Designing a minibinder against BamE

A tyrosine near the end of an exposed β-strand is the landmark of this site on BamE, a lipoprotein of the outer membrane protein assembly machinery in Pseudomonadota. The starting binder, 69 residues long, lays a strand alongside it and brings a helix against its ring. Every structure and outcome here is computed, and none has been checked by experiment.

Target sequence: MKMWLAVLLVLGVSACATRPPIAPGQSAVQVRSEHGAPTRIIVLPGGGELWQYATQPFGTTFVQVKFDATGQVVETWDGLAADRLARIRPGMTVVQVIDQLGPQRSVEHFSLSGETVYDWNISNIGNPGTATYFNVHFRDEVVLRTSTTYEYPRDGRFFGGFGIGGGSGSGVGIGINIGIGTR

Starting binder: MTVTETDARVVEVPSSDGDAWVLVITTDGVPFFIRAPPDALARLRVGDTVRLALDDEGEVVRFRIRREN

Computed backbone of the complex, before any changes:
């Protein structure tokens, strides 16, 4: 009774709280049962499949699972892990980047520079209370460079206001708390 | 809440073991203080550009640091 209950509780907790990691040799049926339907399936030459699990905009992973022709896992990786992000190089196309990193969180277009910036939410381990975005800067639909954005939530209420030239109607403390000589 | 974004240049980064006020100035010449935790202080350098998110009252509700890879 105790041993069976303990085994059931451990298995139940693992299934509810965390999923077993995907490992080589697992079947596609097992992966789908434990991790759900992939976001996208790519059929590979030779009869294998690549399953993709996209989590943007709020998640930070892009797990990819390669199956052989018999439906067994050969390889799995996170396309948004640091070593994978480091593979994005100048000259890559938008399609090549999306194939590696998955769908982006957002896109921003800059008319003056001609740049288009795609970003992905990525792991913020070591930076609790922040968001971390990996940015890919495109020009003429090819990668120009990459960058990382660290976004910090507001701390405290003692920020200075606008200067006189700032134009805000709030007015409290503007001329007093901020250098008025700015033009 | 409406949020307006604007760029600012870091003017002064204090030495601190804890949170500290960092002085930045917008492209229009408006000075702001931003409250930065220690990991942000370690990343910020004089001359850097940060992006501020401002509420309707002109208070900074968040900021972003960008680093070239």
């Amino acid at each position: 009774m105790k041993m069976w209950l303990a085994v059931l509780l451990v298995l139940g907790v693992s299934a509810c709280a965390t999923r077993p990691p995907i490992a080589p040799g697992q079947s596609a049926v097992q992966v789908r049962s434990e991790h759900g339907a992939p976001t996208r399936i790519i059929v590979l030459p030779g009869g294998g499949e690549l399953w993709q699990y996209a989590t943007q905009p709020f998640g930070t992973t892009f797990v990819q699972v390669k199956f052989d022709a018999t439906g067994q896992v050969v390889e799995t990786w996170d396309g948004l892990a640091a070593d994978r992000l480091a593979r994005i190089r100048p000259g890559m196309t938008v399609v090549q980047v999306i194939d590696q990193l998955g769908p982006q969180r957002s896109v921003e277009h800059f008319s003056l520079s001609g740049e288009t910036v795609y970003d992905w939410n990525i792991s913020n381990i070591g930076n609790p209370g922040t968001a971390t975005y990996f940015n890919v800067h495109f020009r003429d639909e090819v990668v120009l460079r990459t960058s990382t954005t660290y976004e910090y939530p507001r701390d405290g209420r003692f920020f200075g206001g606008f200067g006189i030239g700032g134009g805000s109607g709030s007015g409290v403390g503007i001329g007093i708390n901020i250098g008025i000589g700015t033009r | 809440m409406t949020v307006t974004e604007t760029d600012a240049r870091v003017v002064e980064v204090p030495s601190s073991d804890g949170d500290a006020w960092v002085l930045v100035i917008t492209t229009d010449g408006v000075p702001f203080f931003i409250r930065a935790p220690p990991d942000a202080l370690a990343r910020l350098r004089v001359g850097d550009t940060v992006r501020l998110a401002l509420d309707d009252e002109g208070e900074v509700v968040r900021f972003r640091i960008r680093r070239e890879n």

The tyrosine is Tyr152. Binder residues 61 to 69 pair by backbone hydrogen bonds with the target stretch from Arg154 back to Thr146, while the binder's Pro37, Asp39, Ala40 and Arg43 gather around Tyr152. A glycine-rich target loop carrying Phe159 and Phe162 lies nearby. Throughout, residues numbered above 100 are the target's and the rest are the binder's. Each round changes the incumbent, the best design so far, and is compared with it.

Should the binder carry F32Y+V60I, its predicted affinity falls. Tyr32, on the third strand, keeps the old phenylalanine's contact with Phe162 and adds Gly163, and loop residue Ile60 meets Phe159 as valine did. Farther away, Pro37 and Asp39 lose hold of Tyr152. That may be the cost, though these mild changes do not obviously explain it. The starting design stays.

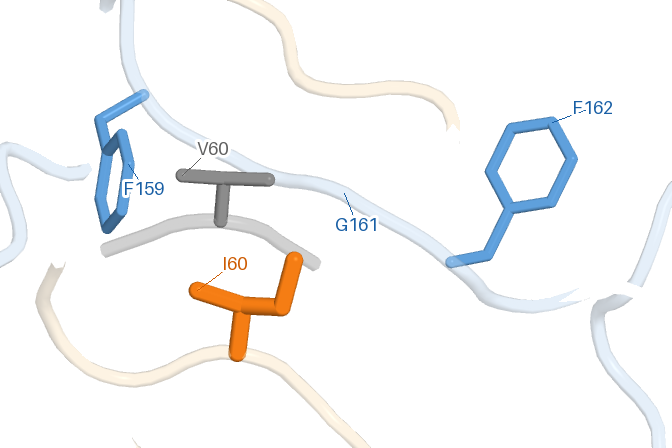
V60I near target Phe159 and Phe162, with the old side chain gray, the new one orange and target residues blue. These views use one predicted model apiece and draw its polar contacts as dashes; only those that persist from model to model count as bonds in the text.

Here's what R66T does to this binder: it raises predicted affinity. On the pairing strand, arginine lay against Ser147 and hydrogen bonded to Thr149. Threonine keeps only the bond, and the binder resettles, losing the salt bridge from Arg51 to Glu108. A short, β-branched residue favors strand geometry and may supply that bond at less cost in flexibility. R66T enters the incumbent.

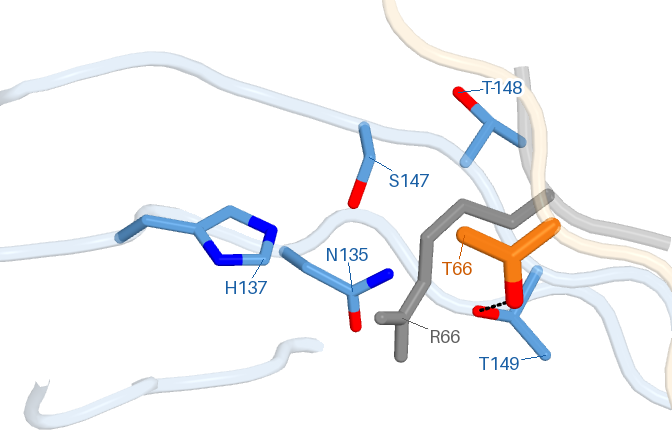
R66T beside target Ser147, Thr148 and Thr149.

Introducing F63H+R64E sharply lowers predicted binding. Phe63 paired with the backbone of Tyr152 and touched both its ring and Phe159. His63 pairs with Tyr150 instead, so the strand has slipped out of register. Glu64 gives up arginine's salt bridge to Glu151 and ends up at Ser147, and Pro37 and Asp39 leave Tyr152. An acid facing Glu151 and a more polar ring could each encourage the slip. Neither is kept.

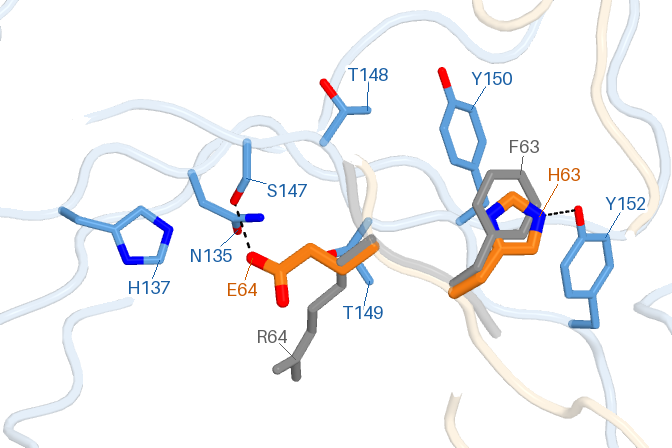
F63H+R64E near target Ser147, Tyr150 and Tyr152, with the old binder overlaid on the new pose.

The binder is changed by E5W+F33L+V61A+R67K. What follows for modelled binding is enhancement. On the first strand, Trp5 grazes Glu151 where glutamate had no lasting partner. Leu33 retains the backbone pairing and side-chain contact with Phe162 and adds Ile164, while Ala61 and Lys67 preserve the backbone bonds to Arg154 and Thr148. As the binder adjusts, Pro31 also reaches Ile164 and Arg51 regains Glu108. Extra nonpolar contact with the loop may help, but no single change can be credited. All four carry forward.

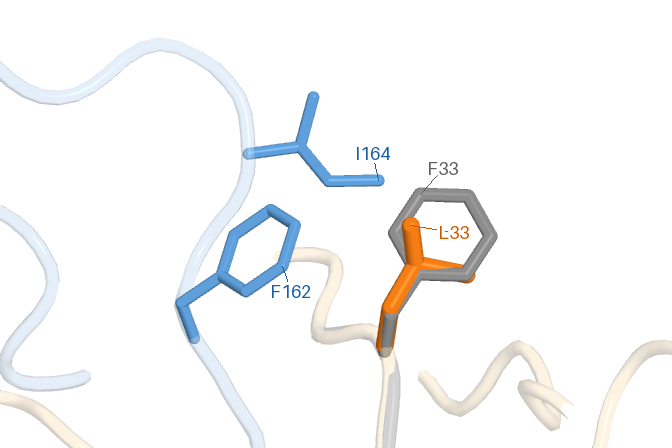
F33L with target Phe162 and Ile164, the old binder overlaid on the new pose.

Here I34L+R43L+R64D+E68D greatly lowers predicted binding. Leu34, like isoleucine, only brushes the loop glycines. Leu43 loses arginine's hydrogen bond to Tyr152 and most of its contact with Tyr150. Asp64 bonds to Thr149 but forfeits the Glu151 salt bridge, and the shorter Asp68 no longer reaches Arg145. The binder moves, and Pro37 and Asp39 again leave Tyr152. With so much lost together, blame cannot be divided, and the incumbent stands.

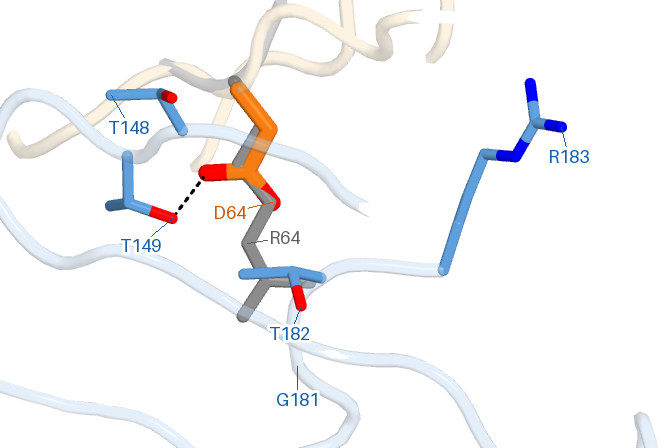
R64D near target Thr148 and Thr149, with the old binder overlaid on the new pose.

The short version for T26Q+T66Y: likely worse binding, by prediction. Position 26, on the second strand, has no lasting contact in either form. Tyr66 rests against Thr149 but lacks threonine's hydrogen bond to it. That makes position 66 the likelier cause, although Gln26 could affect the binder's own fold. Both are dropped.

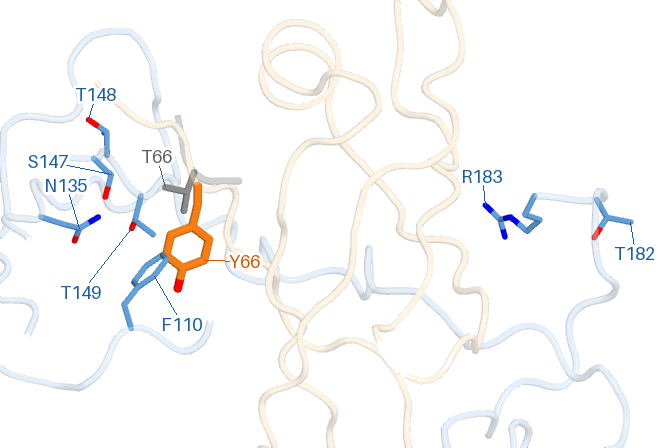
T66Y among target Asn135, Ser147 and Thr149.

Should the binder carry R62G+F63Y, its predicted affinity rises. Arg62 lay along Glu151 and Pro153 and formed a salt bridge with the glutamate, whereas Gly62 only skims Tyr152 to Arg154 and Phe159. Tyr63 holds Tyr152 by backbone and ring, as phenylalanine did. The interface rearranges so that Trp5 meets Phe159 and Ser168 and Ala53 meets Phe159, while the Pro31 contact with Ile164 and the Arg51 bridge go. Removing the long arginine may make room for the target loop, though the changes are not tested apart. The pair joins the incumbent.

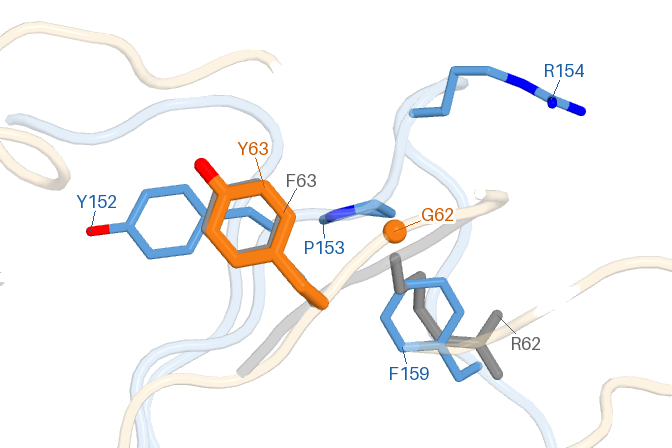
R62G+F63Y near target Tyr152, Pro153, Arg154 and Phe159, with the old binder overlaid on the new pose.

Here's what R51Y+K67S does to this binder: it lowers predicted affinity steeply. Arg51, on the fourth strand, lay against Gly165 and Ile174. Tyr51 touches Ser168 instead, and Trp5 loses that residue as the binder shifts. Ser67 keeps the backbone bond to Thr148 but not lysine's contact with Tyr150. Both old side chains are long and flexible, and their carbon stems probably supply useful packing. The incumbent keeps them.

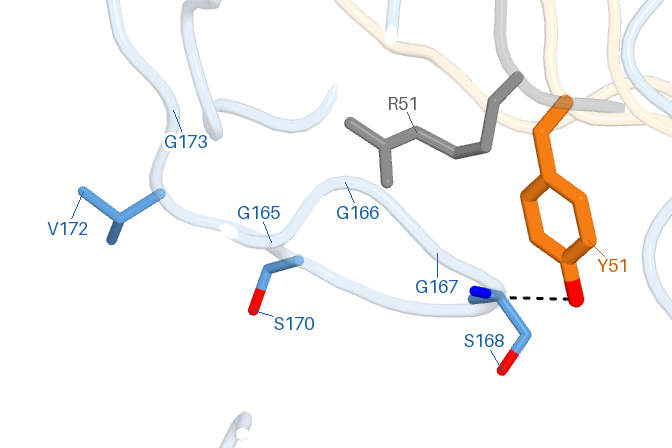
R51Y beside target Gly165, Gly166, Gly167 and Ser168.

Introducing D39L+R43M+E68R+N69I lowers predicted binding. In the helix, Leu39 leaves Tyr152 for Asn127, and Met43 still covers Tyr150, but both hydrogen bonds to Tyr152 vanish. At the tail, Arg68 turns the Arg145 salt bridge into a meeting of like charges. Ile69 keeps the backbone pairing with Thr146 but cannot make asparagine's side-chain bonds to the threonines. Polar partners seem poorly served by these replacements, and none is kept.

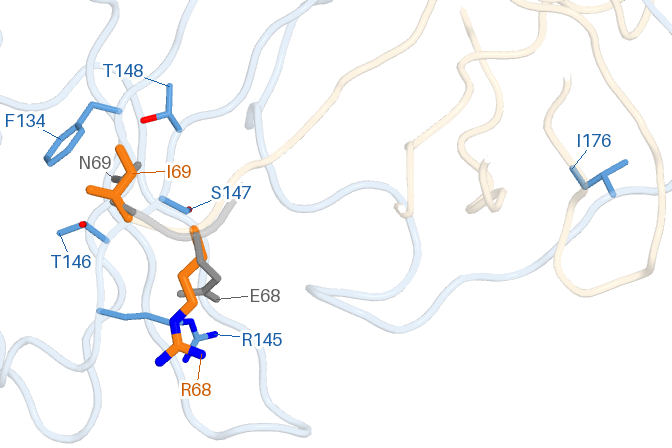
E68R+N69I near target Arg145, Thr146, Ser147 and Thr148.

The binder is changed by D39S+E68L. What follows for predicted binding is essentially no net effect. Ser39 still hydrogen bonds to Tyr152 and adds Asn127, and the backbone of Ala40 gains a bond to Tyr152. Leu68 trades the salt bridge for nonpolar contact with Arg145 and Ile178, while Trp5 loses Ser168. Neither acid appears essential when other contacts take its place. The incumbent is unchanged.

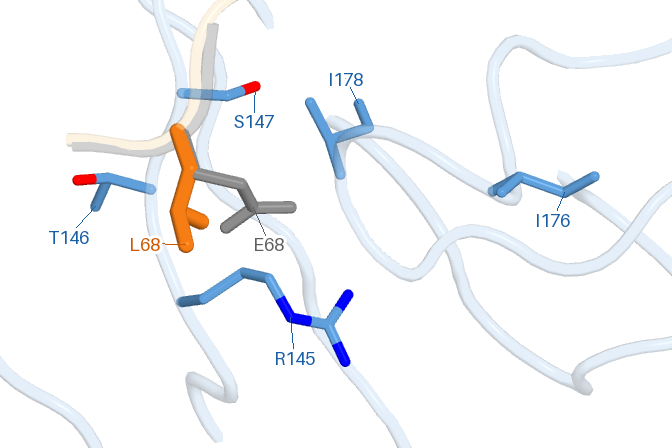
E68L near target Arg145 and Ile178.

Here R43L+Y63L lowers predicted binding. Leu43 reaches Tyr150 but cannot hydrogen bond to Tyr152. Leu63 keeps the backbone pairing, yet its side chain leaves Tyr152 for Phe158, and the binder docks differently. Both changes loosen the grip on the same tyrosine, which plausibly explains the decline. They are discarded.

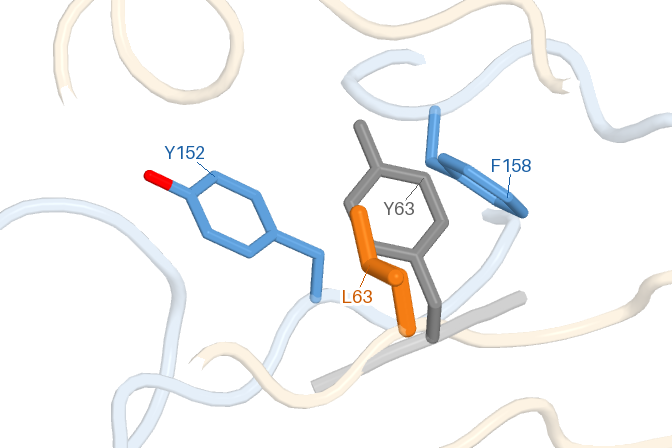
Y63L with target Tyr152 and Phe158, the old binder overlaid on the new pose.

The short version for W5R+D7E: the prediction is for worse binding. Trp5 nestled against Phe159, Gly167 and Ser168 and hydrogen bonded to the backbone of Gly166. Arg5 merely brushes Phe159, Gly160 and Phe162 in a shifted complex. Nearby, Glu7 loses aspartate's faint contact with Ile174 and Ile180. A broad, flat indole probably supports a glycine-rich loop better than a mobile charged chain does. The incumbent remains.

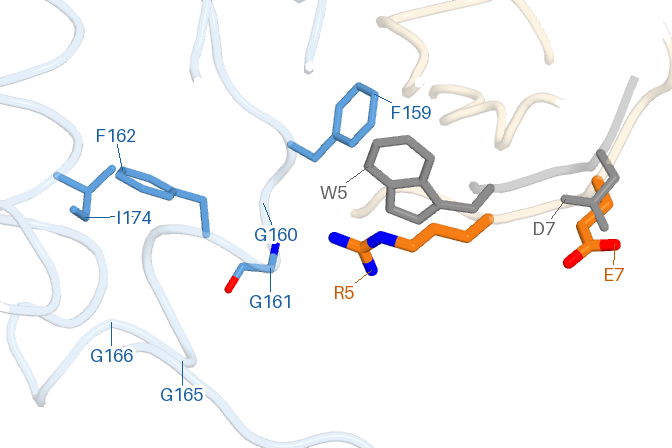
W5R+D7E near target Phe159, Phe162, Gly166 and Ile174.

Should the binder carry Y63M, its predicted affinity falls. The backbone still pairs with Tyr152, but the methionine side chain goes to Phe159, which Trp5 and Ala53 both lose. New contacts from Trp21 to Phe162 and from Pro31 to Ile164 do not compensate. This lone change suggests that the ring at 63 both holds Tyr152 and helps arrange the loop. Tyr63 stays.

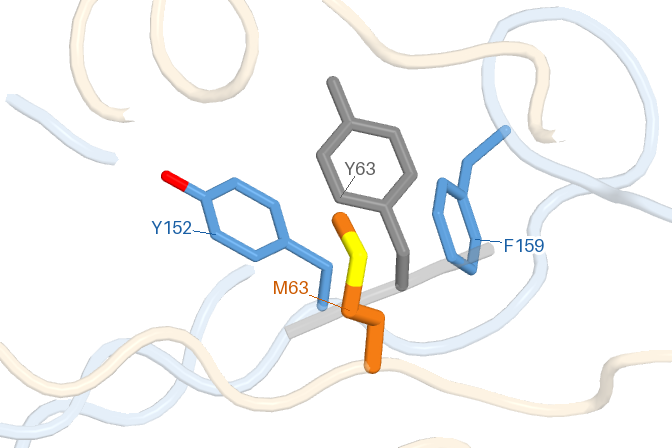
Y63M between target Tyr152 and Phe159.

Here's what D7E does to this binder: it leaves predicted affinity about unchanged. The slight contact with Ile174 and Ile180 disappears, and Trp5 loses Ser168 as the binder shifts, at no evident cost. This points to W5R as the damaging half of the earlier pair. Asp7 is retained.

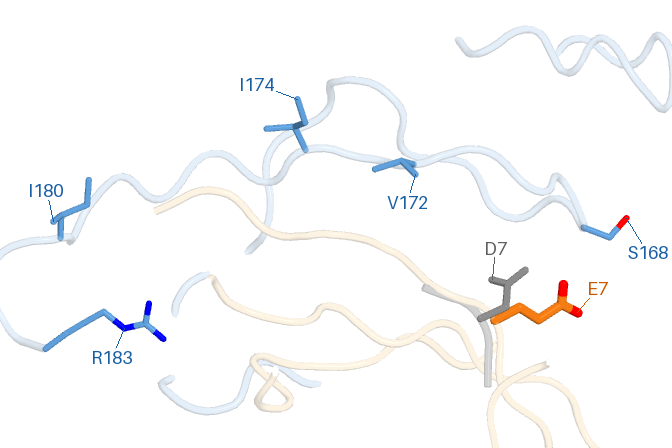
D7E near target Ile174 and Ile180.

Introducing A40L severely lowers predicted binding. Alanine's methyl group sat directly against Tyr152. Leucine still touches the ring and also reaches Pro128, but the binder takes up a different position. The helix probably fits too closely here to accept the extra bulk, so Ala40 stays.

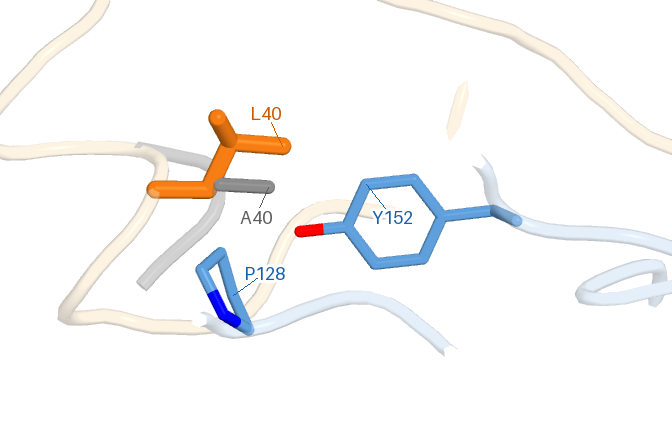
A40L with target Pro128 and Tyr152, the old binder overlaid on the new pose.

The binder is changed by D39E+A40G+R43Q+N69H. What follows for modelled binding is heavy impairment. Glu39 leaves Tyr152 for Asn127, and Gly40 scarcely reaches the ring. Gln43 preserves arginine's contacts with Tyr150 and Tyr152, and His69 keeps the bonds to Thr146 and Thr148 while adding Phe134. Positions 39 and 40 are therefore the likelier culprits, especially as glycine also tends to destabilize a helix. The set is dropped.

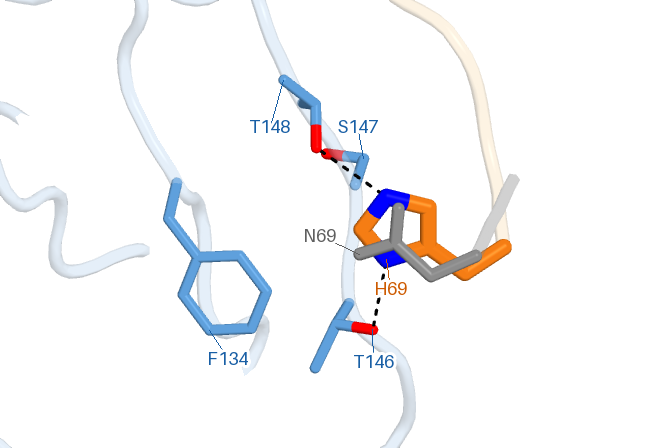
N69H among target Phe134, Thr146, Ser147 and Thr148.

Here A61E+Y63I lowers predicted binding. Glu61 keeps the backbone bond to Arg154 and adds a salt bridge, but gives up alanine's contact with Phe159. Ile63 touches both Tyr152 and Phe159, yet Trp5 and Ala53 lose Phe159, much as with Met63. Disturbed packing around that phenylalanine seems to outweigh the new charge pair, and the incumbent holds.

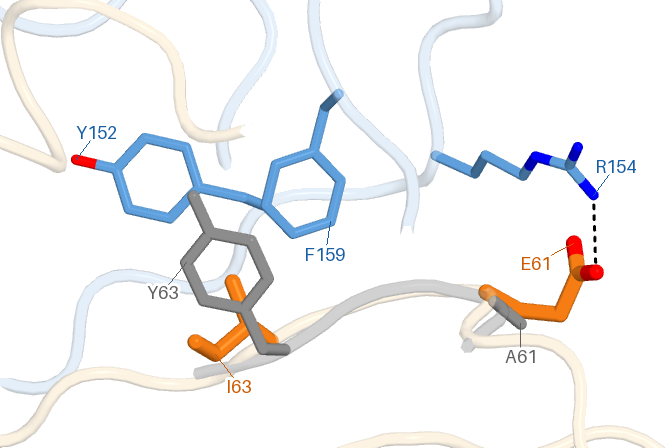
A61E+Y63I near target Tyr152, Arg154 and Phe159, with the old binder overlaid on the new pose.

The best design overall carries E5W+F33L+V61A+R62G+F63Y+R66T+R67K. It is predicted to bind far better than the start, and its interface is modelled with confidence.

Final binder: MTVTWTDARVVEVPSSDGDAWVLVITTDGVPFLIRAPPDALARLRVGDTVRLALDDEGEVAGYRITKEN

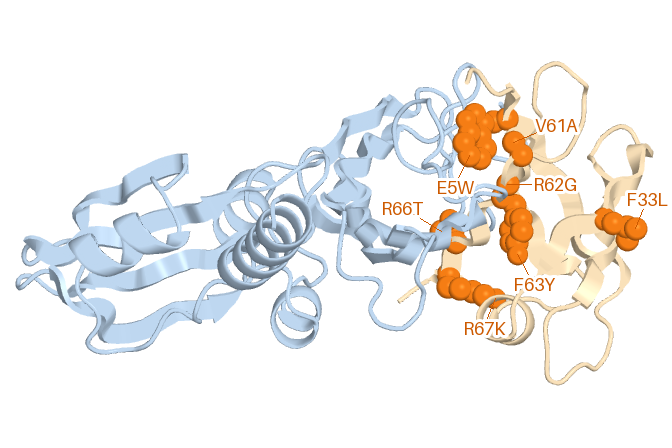
The final complex, with the target pale blue, the binder pale orange and side chains that differ from the start as orange spheres.

Against BamE, the predictions favor a binder strand paired in register from Thr146 to Arg154, with Tyr152 closely enclosed. That means tyrosine or phenylalanine at binder position 63, alanine at 40, and hydrogen bonds to the tyrosine from a short polar residue at 39 and from arginine at 43. Along the strand, they favor Arg64 facing Glu151, threonine at 66 bonding to Thr149, a long side chain at 67 against Tyr150, and a polar residue at 69 for Thr146 and Thr148. The target loop appears best served by Trp5, Arg51, and small residues at 61 and 62 that leave room for Phe159. Positions 7 and 68 look more tolerant.

The predictions weigh most directly against bulk at 40 and a non-aromatic residue at 63. On the evidence of combined changes, they also discourage an acid at 64, a positive charge facing Arg145, glycine at 40, and giving up the tryptophan at 5.